# Edits to a nanobody against a bacterial DNA polymerase

The target is a bacterial DNA-directed DNA polymerase, possibly a single domain of it.

Target sequence: MIEKLCILDIETTGFEPENSEILELYILKVADNEIIDEFYSLFKPNQKIENSNIHGITDEKVENAPTFQEMDNEITNFVEDTILVGHNINYFDLKFLNYYLQKPLKNKTIDTVQLSRKKLNEKVKNHKLITIAEYFDVSKPTHSAKDDVITTFEIYKKLSSIE

Starting nanobody, numbered sequentially along the chain: QVQLVETGGGLVQAGGSLRLSCAASGNTRNIVFMGWYRQAPGKQRELVAAILLTGKIDYADSVQGRFTISRDNAKNAVYLQMNSLTPEDTAVYFCNAVSEDPVIVGVFYDYWGQGTQVTVSS

Co-folded model of the target and the binder:
């Protein structure tokens, strides 16, 4: 069977799910290196947004957005039977998603930080998304979930082509 | 799966040294990295050092030249020698092992130890 990937990224109010919430989720679904679907949502948090200078998401922007809980089933169904791909996904994005989803995701993951560490060890100064994007001369991340997913997909393809 | 046991933490004066040890047991066949992360109160868990099965090493900038990671392949163990310690190095240190899926390239699994406290007094 052709394996489907879901490349994803979130924006949040902070770094730890215990005191922070998800504000934005973008997912690009890919089969056989072709984009076949996408998911996008903003989410209304229960806390005031104090880091909008990083990602551009203000309280006004999410005033009428659904809560994360309201989108639980749609998110879970969208990623069903896929491999999740993301930059630092195991330590950040999945940590948040599994904290807030009613049922934790059991999907296999491809963490592009770990893939970069394997493929580009000693060739880059660090394995931040922007550093790898610059190394491959691909689109740079902007702290927009969509832009960062596009960058992640581009670096995933470059990293996967290295022996 | 993989069990990780850390030892060697404790209290030390600024300028001092500590050596952390971590032993891996269980299904260790596909481990591609082992290493150390740390987490200070109110901060994110951050990489300190990782060592690949090939022997290549990745250090965080903040510890380069002061910390040395090494591996004993026969014991499936990694060690972190920490020299010239400062209060900013105070954190819980976690051993990490990363395995690769034997079939799907790029799929990795993380395993974590329970953590060991390192406290550096001024």
């Amino acid at each position: 069977m052709i394996e489907k990937l879901c490349i994803l990224d979130i924006e949040t109010t902070g770094f730890e799910p215990e005191n922070s919430e998800i504000l934005e989720l973008y997912i690009l679904k890919v089969a056989d290196n072709e984009i076949i679907d996408e998911f996008y949502s903003l989410f209304k948090p229960n806390q005031k947004i104090e880091n909008s200078n990083i990602h551009g998401i203000t309280d006004e922007k999410v005033e009428n957005a659904p809560t994360f809980q309201e989108m639980d089933n749609e998110i879970t169904n969208f990623v069903e039977d896929t491999i999740l791909v993301g930059h630092n996904i195991n330590y950040f994005d999945l940590k948040f998603l599994n904290y807030y989803l009613q049922k934790p995701l059991k999907n296999k993951t491809i963490d592009t930080v770990q893939l970069s560490r394997k493929k580009l060890n000693e060739k880059v100064k660090n394995h931040k998304l922007i550093t790898i994007a610059e190394y491959f001369d691909v689109s740079k991340p902007t702290h927009s979930a969509k832009d960062d997913v596009i960058t992640t997909f581009e670096i995933y393809k470059k990293l996967s082509s290295i022996e | 799966q993989v069990q990780l046991v850390e030892t060697g933490g404790g209290l030390v004066q600024a300028g001092g040294s500590l050596r952390l040890s971590c032993a891996a047991s269980g299904n260790t066949r596909n481990i591609v990295f082992m290493g150390w992360y740390r987490q200070a109160p109110g901060k994110q868990r951050e990489l300190v050092a990782a060592i690949l099965l090939t022997g290549k090493i990745d250090y965080a900038d903040s510890v380069q030249g002061r910390f040395t990671i090494s591996r004993d392949n026969a014991k499936n163990a990694v060690y972190l020698q920490m020299n010239s310690l400062t209060p900013e190095d105070t954190a819980v240190y976690f051993c990490n092992a990363v395995s690769e899926d034997p079939v799907i390239v790029g799929v990795f699994y993380d395993y974590w130890g329970q953590g060991t406290q390192v406290t550096v007094s001024s």

Every structure and outcome here is computed rather than measured, with each effect judged by comparing predicted interfaces.

Round 1. R29Y in CDR1 and V103E in CDR3 change binder residues that have no consistent contact with the target. The pair is predicted to leave binding about the same, so the starting design remains the baseline. Neither new side chain finds a partner, which probably explains the tolerance, although binder I104 loses its contact with target K108.

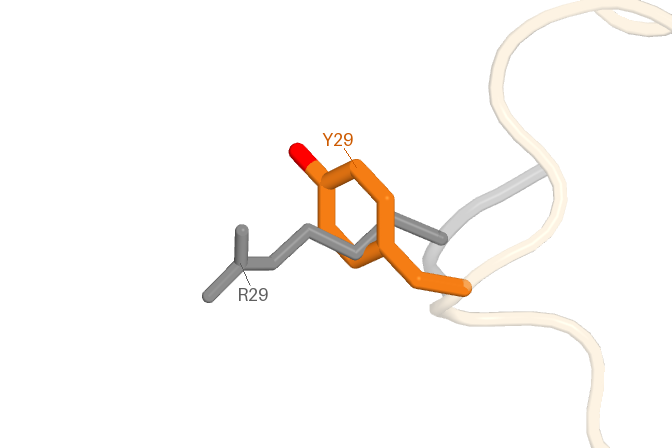
R29Y, with the old side chain gray and the new one orange; target residues, blue in other close-ups, are too distant to be drawn. In every panel, a dashed line is a polar contact in that particular model; a bond that most other predictions lack is treated as absent in the text.

Round 2. K56L replaces a CDR2 lysine lying against target N121, and V107I enlarges a CDR3 valine touching target K108 and I110. Together they are predicted to impair binding. The variant has no reliable pose, so contacts cannot show which edit is responsible.

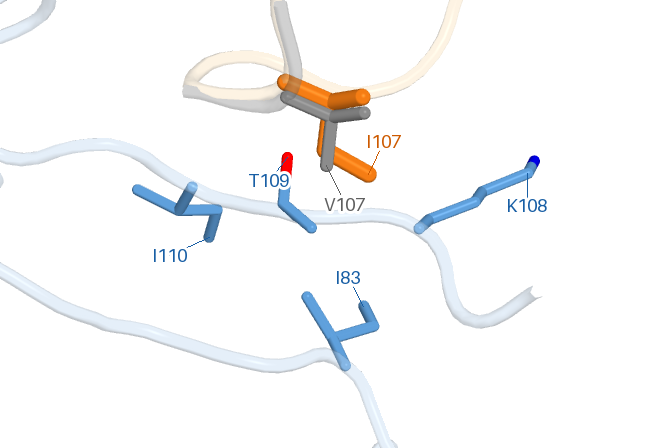
V107I beside target I83, K108, T109 and I110.

Round 3. F33R replaces a CDR1 ring resting on target R117 and K118, while L52M alters a CDR2 leucine that grazes target R117 and N121. Predicted binding is impaired, and the binder's placement becomes uncertain. An arginine may be repelled by these basic target residues, but its effect is not separated from that of L52M.

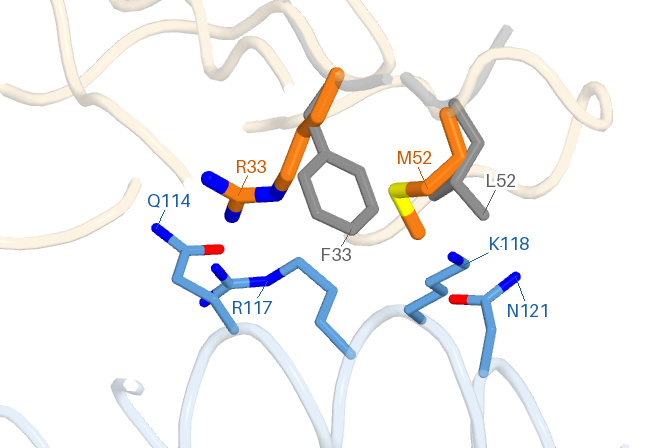
F33R and L52M overlaid on the baseline pose, with target Q114, R117, K118 and N121.

Round 4. I104N puts a polar amide in CDR3 where isoleucine contacts target I83 and K108. This edit is predicted to impair binding. No dependable pose emerges, but a plausible cost in this baseline is lost nonpolar contact with I83 and the hydrocarbon stem of K108.

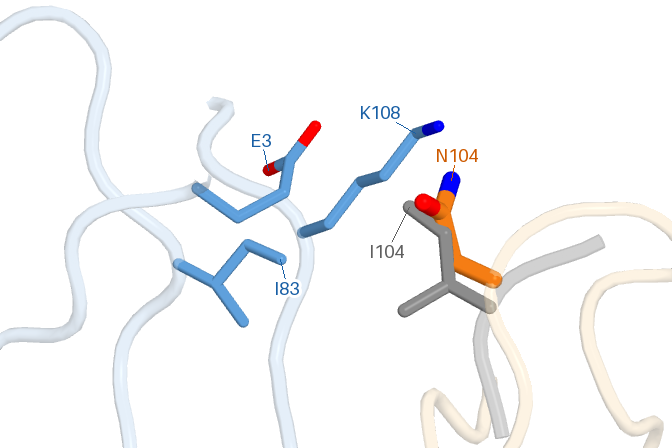
I104N near target E3, I83 and K108.

Round 5. D58S removes a CDR2 carboxylate that forms a salt bridge with target R117, and Y109R replaces a CDR3 tyrosine that brushes target K108. The prediction is impaired binding, with the complex poorly defined. Both edits make the binder more positive opposite basic residues, so either could be unfavorable.

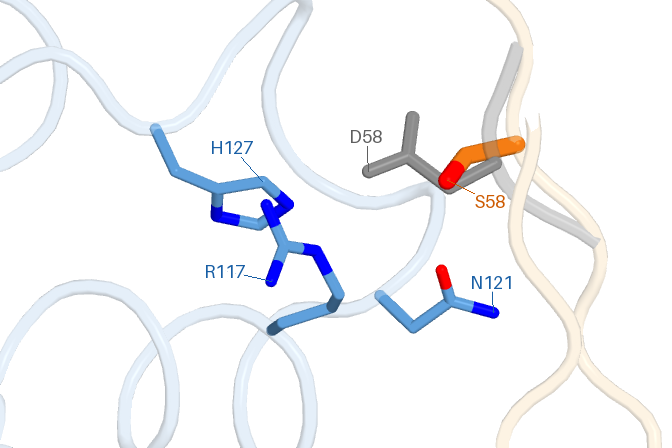
D58S overlaid on the baseline pose, with target R117, N121 and H127.

Round 6. G106F adds a ring where a CDR3 glycine skims target T109, I110, D111 and L115, and V107H replaces the valine against target K108 and I110. The combination is predicted to impair binding. Adjacent rings may crowd the loop, though there is no trustworthy pose to confirm this.

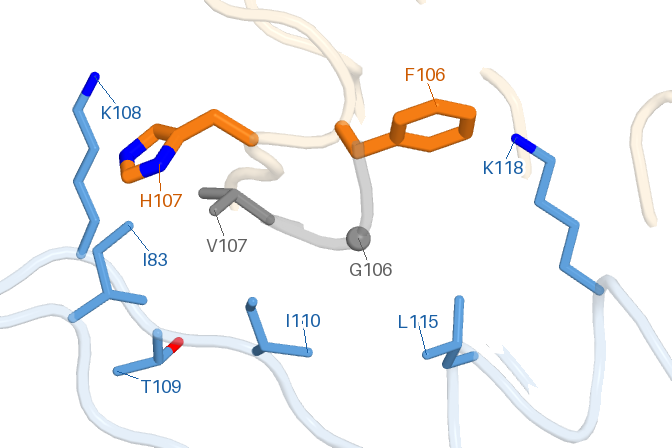
G106F and V107H overlaid on the baseline pose, with target K108, T109, I110 and L115 among those drawn.

Round 7. G106M gives the same lightly engaged glycine a flexible, nonpolar side chain. It is predicted to improve binding and joins the baseline. The methionine nestles against target I110, L115, Y156 and S160, probably covering a largely hydrophobic patch that glycine leaves open. Binder F108 gains backbone hydrogen bonds to target N90 and T109, while binder R45 takes over contact with target Y91 from binder Y37 and D110.

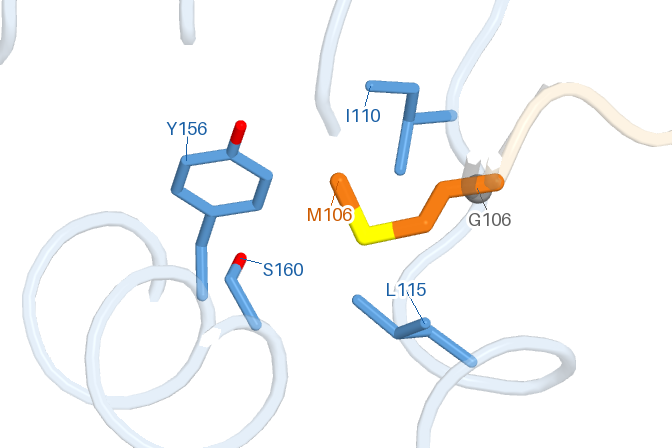
G106M with target I110, L115, Y156 and S160.

Round 8. K56Y replaces the lysine that now touches target N121 and E122. Binding is predicted to improve, and the edit is carried forward. Tyrosine keeps those contacts and adds hydrogen bonds to target H127 and the backbone of N121. Its rigid ring likely supplies a packing surface while holding the hydroxyl near polar partners.

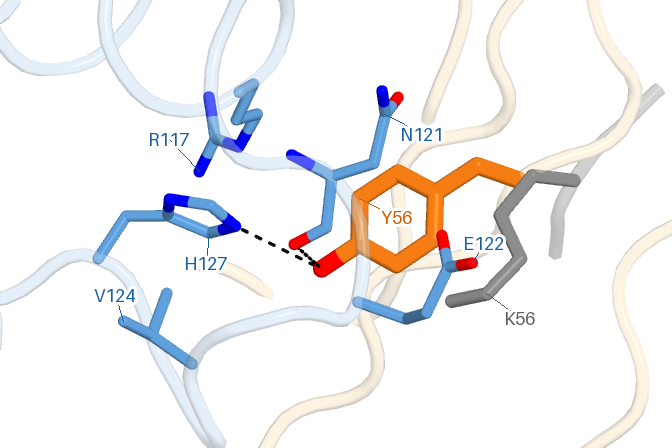
K56Y with target R117, N121, E122, V124 and H127.

Round 9. D58W in CDR2 and E100N in CDR3 replace acids that form salt bridges with target R117 and K118, respectively. They are predicted to impair binding severely. The binder cannot be placed reliably; lost charge pairing is a likely cause, though the bulk of tryptophan may contribute.

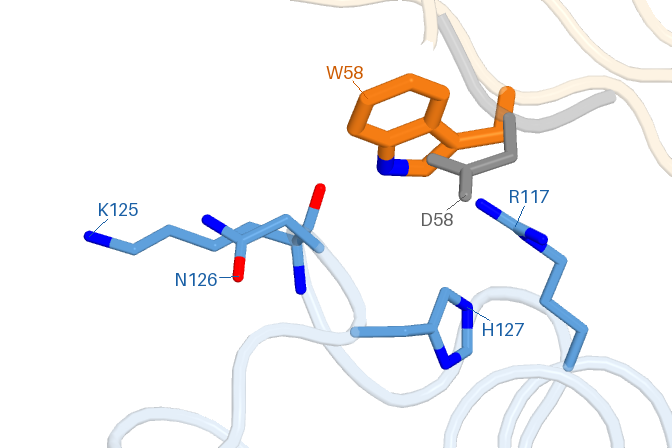
D58W overlaid on the baseline pose, with target R117, K125, N126 and H127.

Round 10. Y56Q exchanges the tyrosine engaging target N121, E122 and H127 for a flexible amide. A large impairment of binding is predicted, with no settled pose. Glutamine can also form hydrogen bonds, which suggests that the ring's shape and reach matter beyond polarity alone.

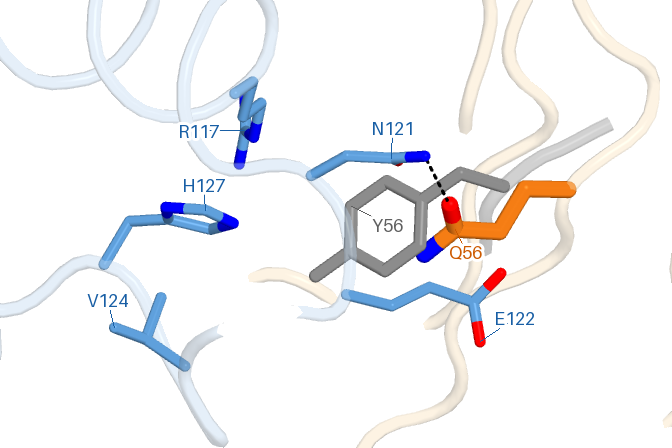
Y56Q with target R117, N121, E122, V124 and H127.

Round 11. D101Q and D110Q neutralize two CDR3 aspartates. Binder D101 forms a salt bridge with target K108, while binder D110 hydrogen-bonds to target N90 and Q114 and sits near the like charge of target D111. The edits are predicted to impair binding greatly, leaving the pose unresolved. Any relief of repulsion seems outweighed by lost polar interactions, but the individual effects are unknown.

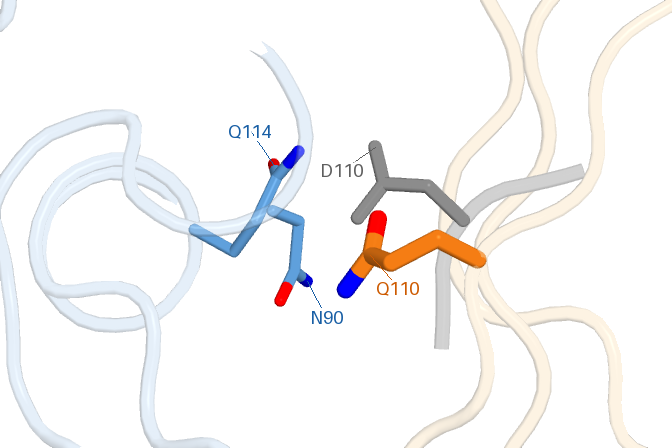
D110Q overlaid on the baseline pose, with target N90 and Q114.

Round 12. F33M replaces the ring against target Q114, R117 and K118, and I104N replaces the isoleucine now touching target K108. This pair is predicted to improve binding, and both edits enter the baseline. Binder M33 retains contact with target Q114 and R117, whereas binder N104 only grazes target E3 and I83. Binder L52 now meets target R117 and the binder's V105 backbone hydrogen-bonds to target K118, although binder Y109 loses a hydrogen bond to target K108. The loops may seat better, but neither edit can take sole credit: I104N alone is unfavorable in round 4, on a different baseline.

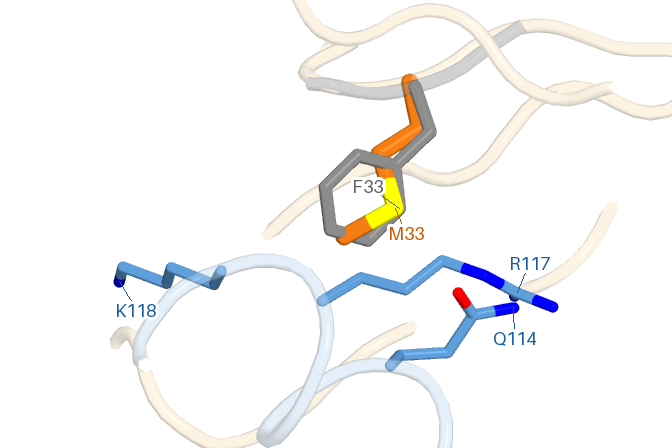
F33M with target Q114, R117 and K118.

Round 13. V107T swaps a methyl for a hydroxyl on the valine lying against target K108 and T109. Predicted binding is sharply impaired. Threonine makes only glancing contact with those residues, and binder M33 loses touch with target Q114. Because the side chains are similar in shape, valine's nonpolar character appears important.

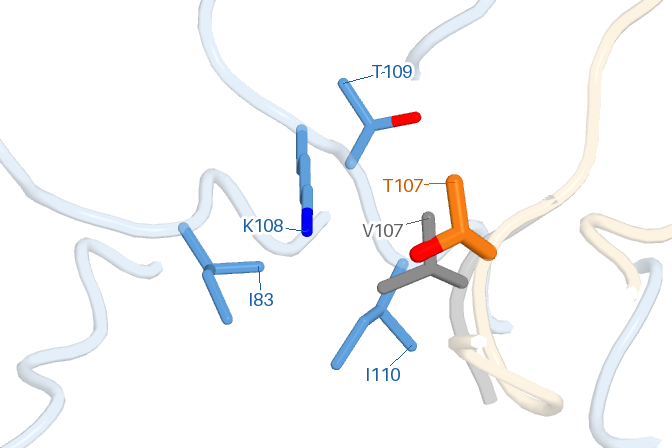
V107T with target I83, K108, T109 and I110.

Round 14. D101Y substitutes an aromatic ring for the aspartate paired with target K108. The edit is predicted to impair binding heavily, and no clear pose results. As in round 11, loss of the salt bridge is a reasonable explanation, though added bulk could also matter.

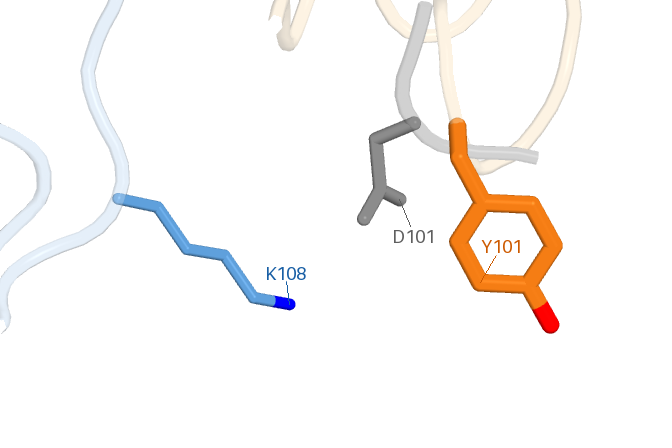
D101Y beside target K108.

Round 15. E100K reverses the charge of the glutamate bridging to target K118. The reversal is predicted to impair binding strongly. The new lysine has no lasting target contact, binder M33 parts from target Q114 and R117, and binder L52 also leaves R117. Repulsion from K118 may loosen the neighboring interface.

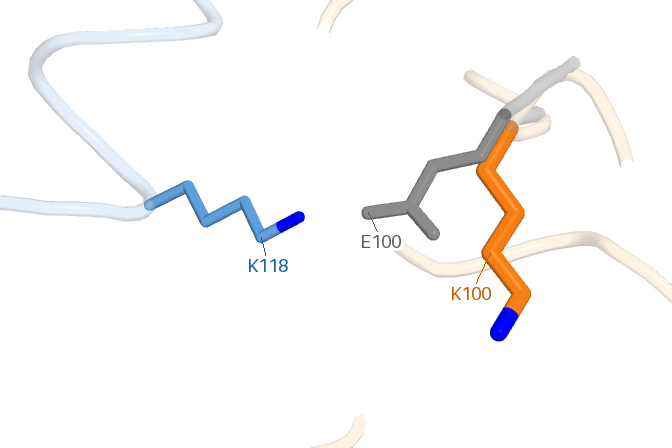
E100K beside target K118.

Round 16. Y56L removes the ring and hydroxyl engaging target N121, E122 and H127, while V107T alters the valine against target K108 and T109. Binding is predicted to be greatly impaired, and the pose is indeterminate. V107T alone carries a large penalty, so the cost of leucine, whose side chain cannot hydrogen-bond, remains unclear.

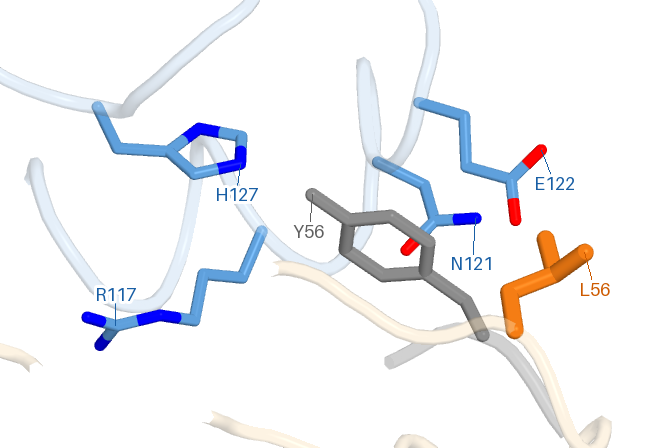
Y56L with target R117, N121, E122 and H127.

Round 17. M106I puts a shorter, branched side chain in place of the methionine contacting target I110, L115, Y156 and S160. Predicted binding is essentially unchanged, and the baseline keeps methionine. Isoleucine still touches I110 and L115, suggesting that these are the important part of the patch. Elsewhere, binder R45 gains a hydrogen bond to target Y91 and binder L47 loses contact with target R117.

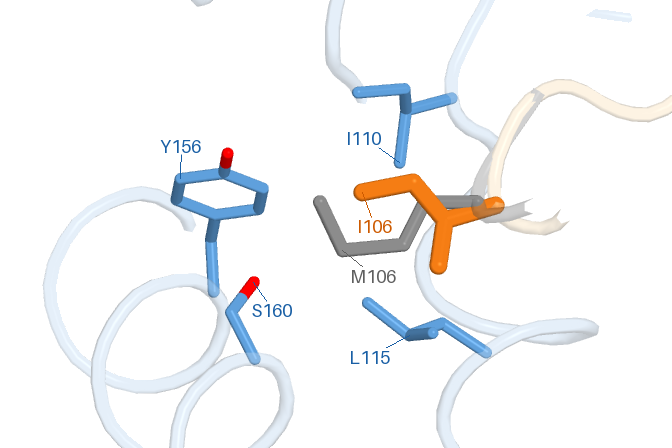
M106I with target I110, L115, Y156 and S160.

The best design overall comes from round 12 and carries F33M, K56Y, I104N and G106M. Its interface is modelled with confidence, and it is predicted to bind far better than the starting nanobody.

Final sequence: QVQLVETGGGLVQAGGSLRLSCAASGNTRNIVMMGWYRQAPGKQRELVAAILLTGYIDYADSVQGRFTISRDNAKNAVYLQMNSLTPEDTAVYFCNAVSEDPVNVMVFYDYWGQGTQVTVSS

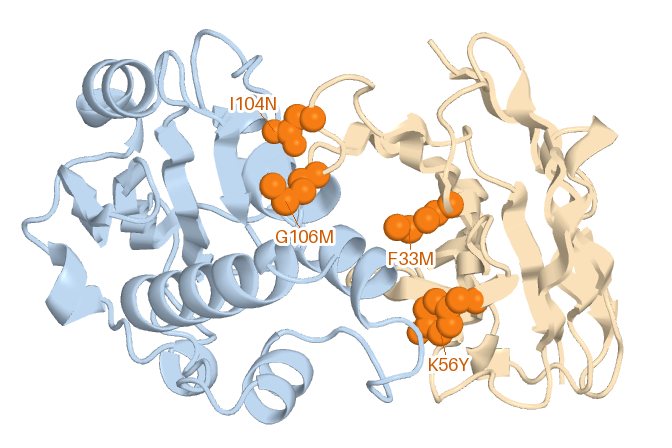
The final complex, with the target pale blue, the binder pale orange and side chains that differ from the start as orange spheres.

Against this target, the predictions favor acidic side chains facing its basic residues: binder D58, E100 and D101 pair with target R117, K118 and K108, respectively. Single edits support the roles of E100 and D101, whereas D58 is changed only alongside other residues, as is binder D110, which hydrogen-bonds to target N90.

They also favor a nonpolar stretch in CDR3, with methionine or isoleucine at binder position 106 over target I110 and L115, and valine at 107. Next to these, binder F108 pairs its backbone with that of target T109. In CDR2, tyrosine is the preferred residue among those tried at 56, combining packing with hydrogen bonds to target N121 and H127. Methionine at binder position 33, against target Q114 and R117, is favored as tested together with I104N.

The predictions argue against removing or reversing the paired acidic charges, making binder position 107 polar, or giving up the tyrosine at 56. On weaker evidence from combined edits, they also disfavor new arginines facing the target's basic residues and adjacent rings at binder positions 106 and 107.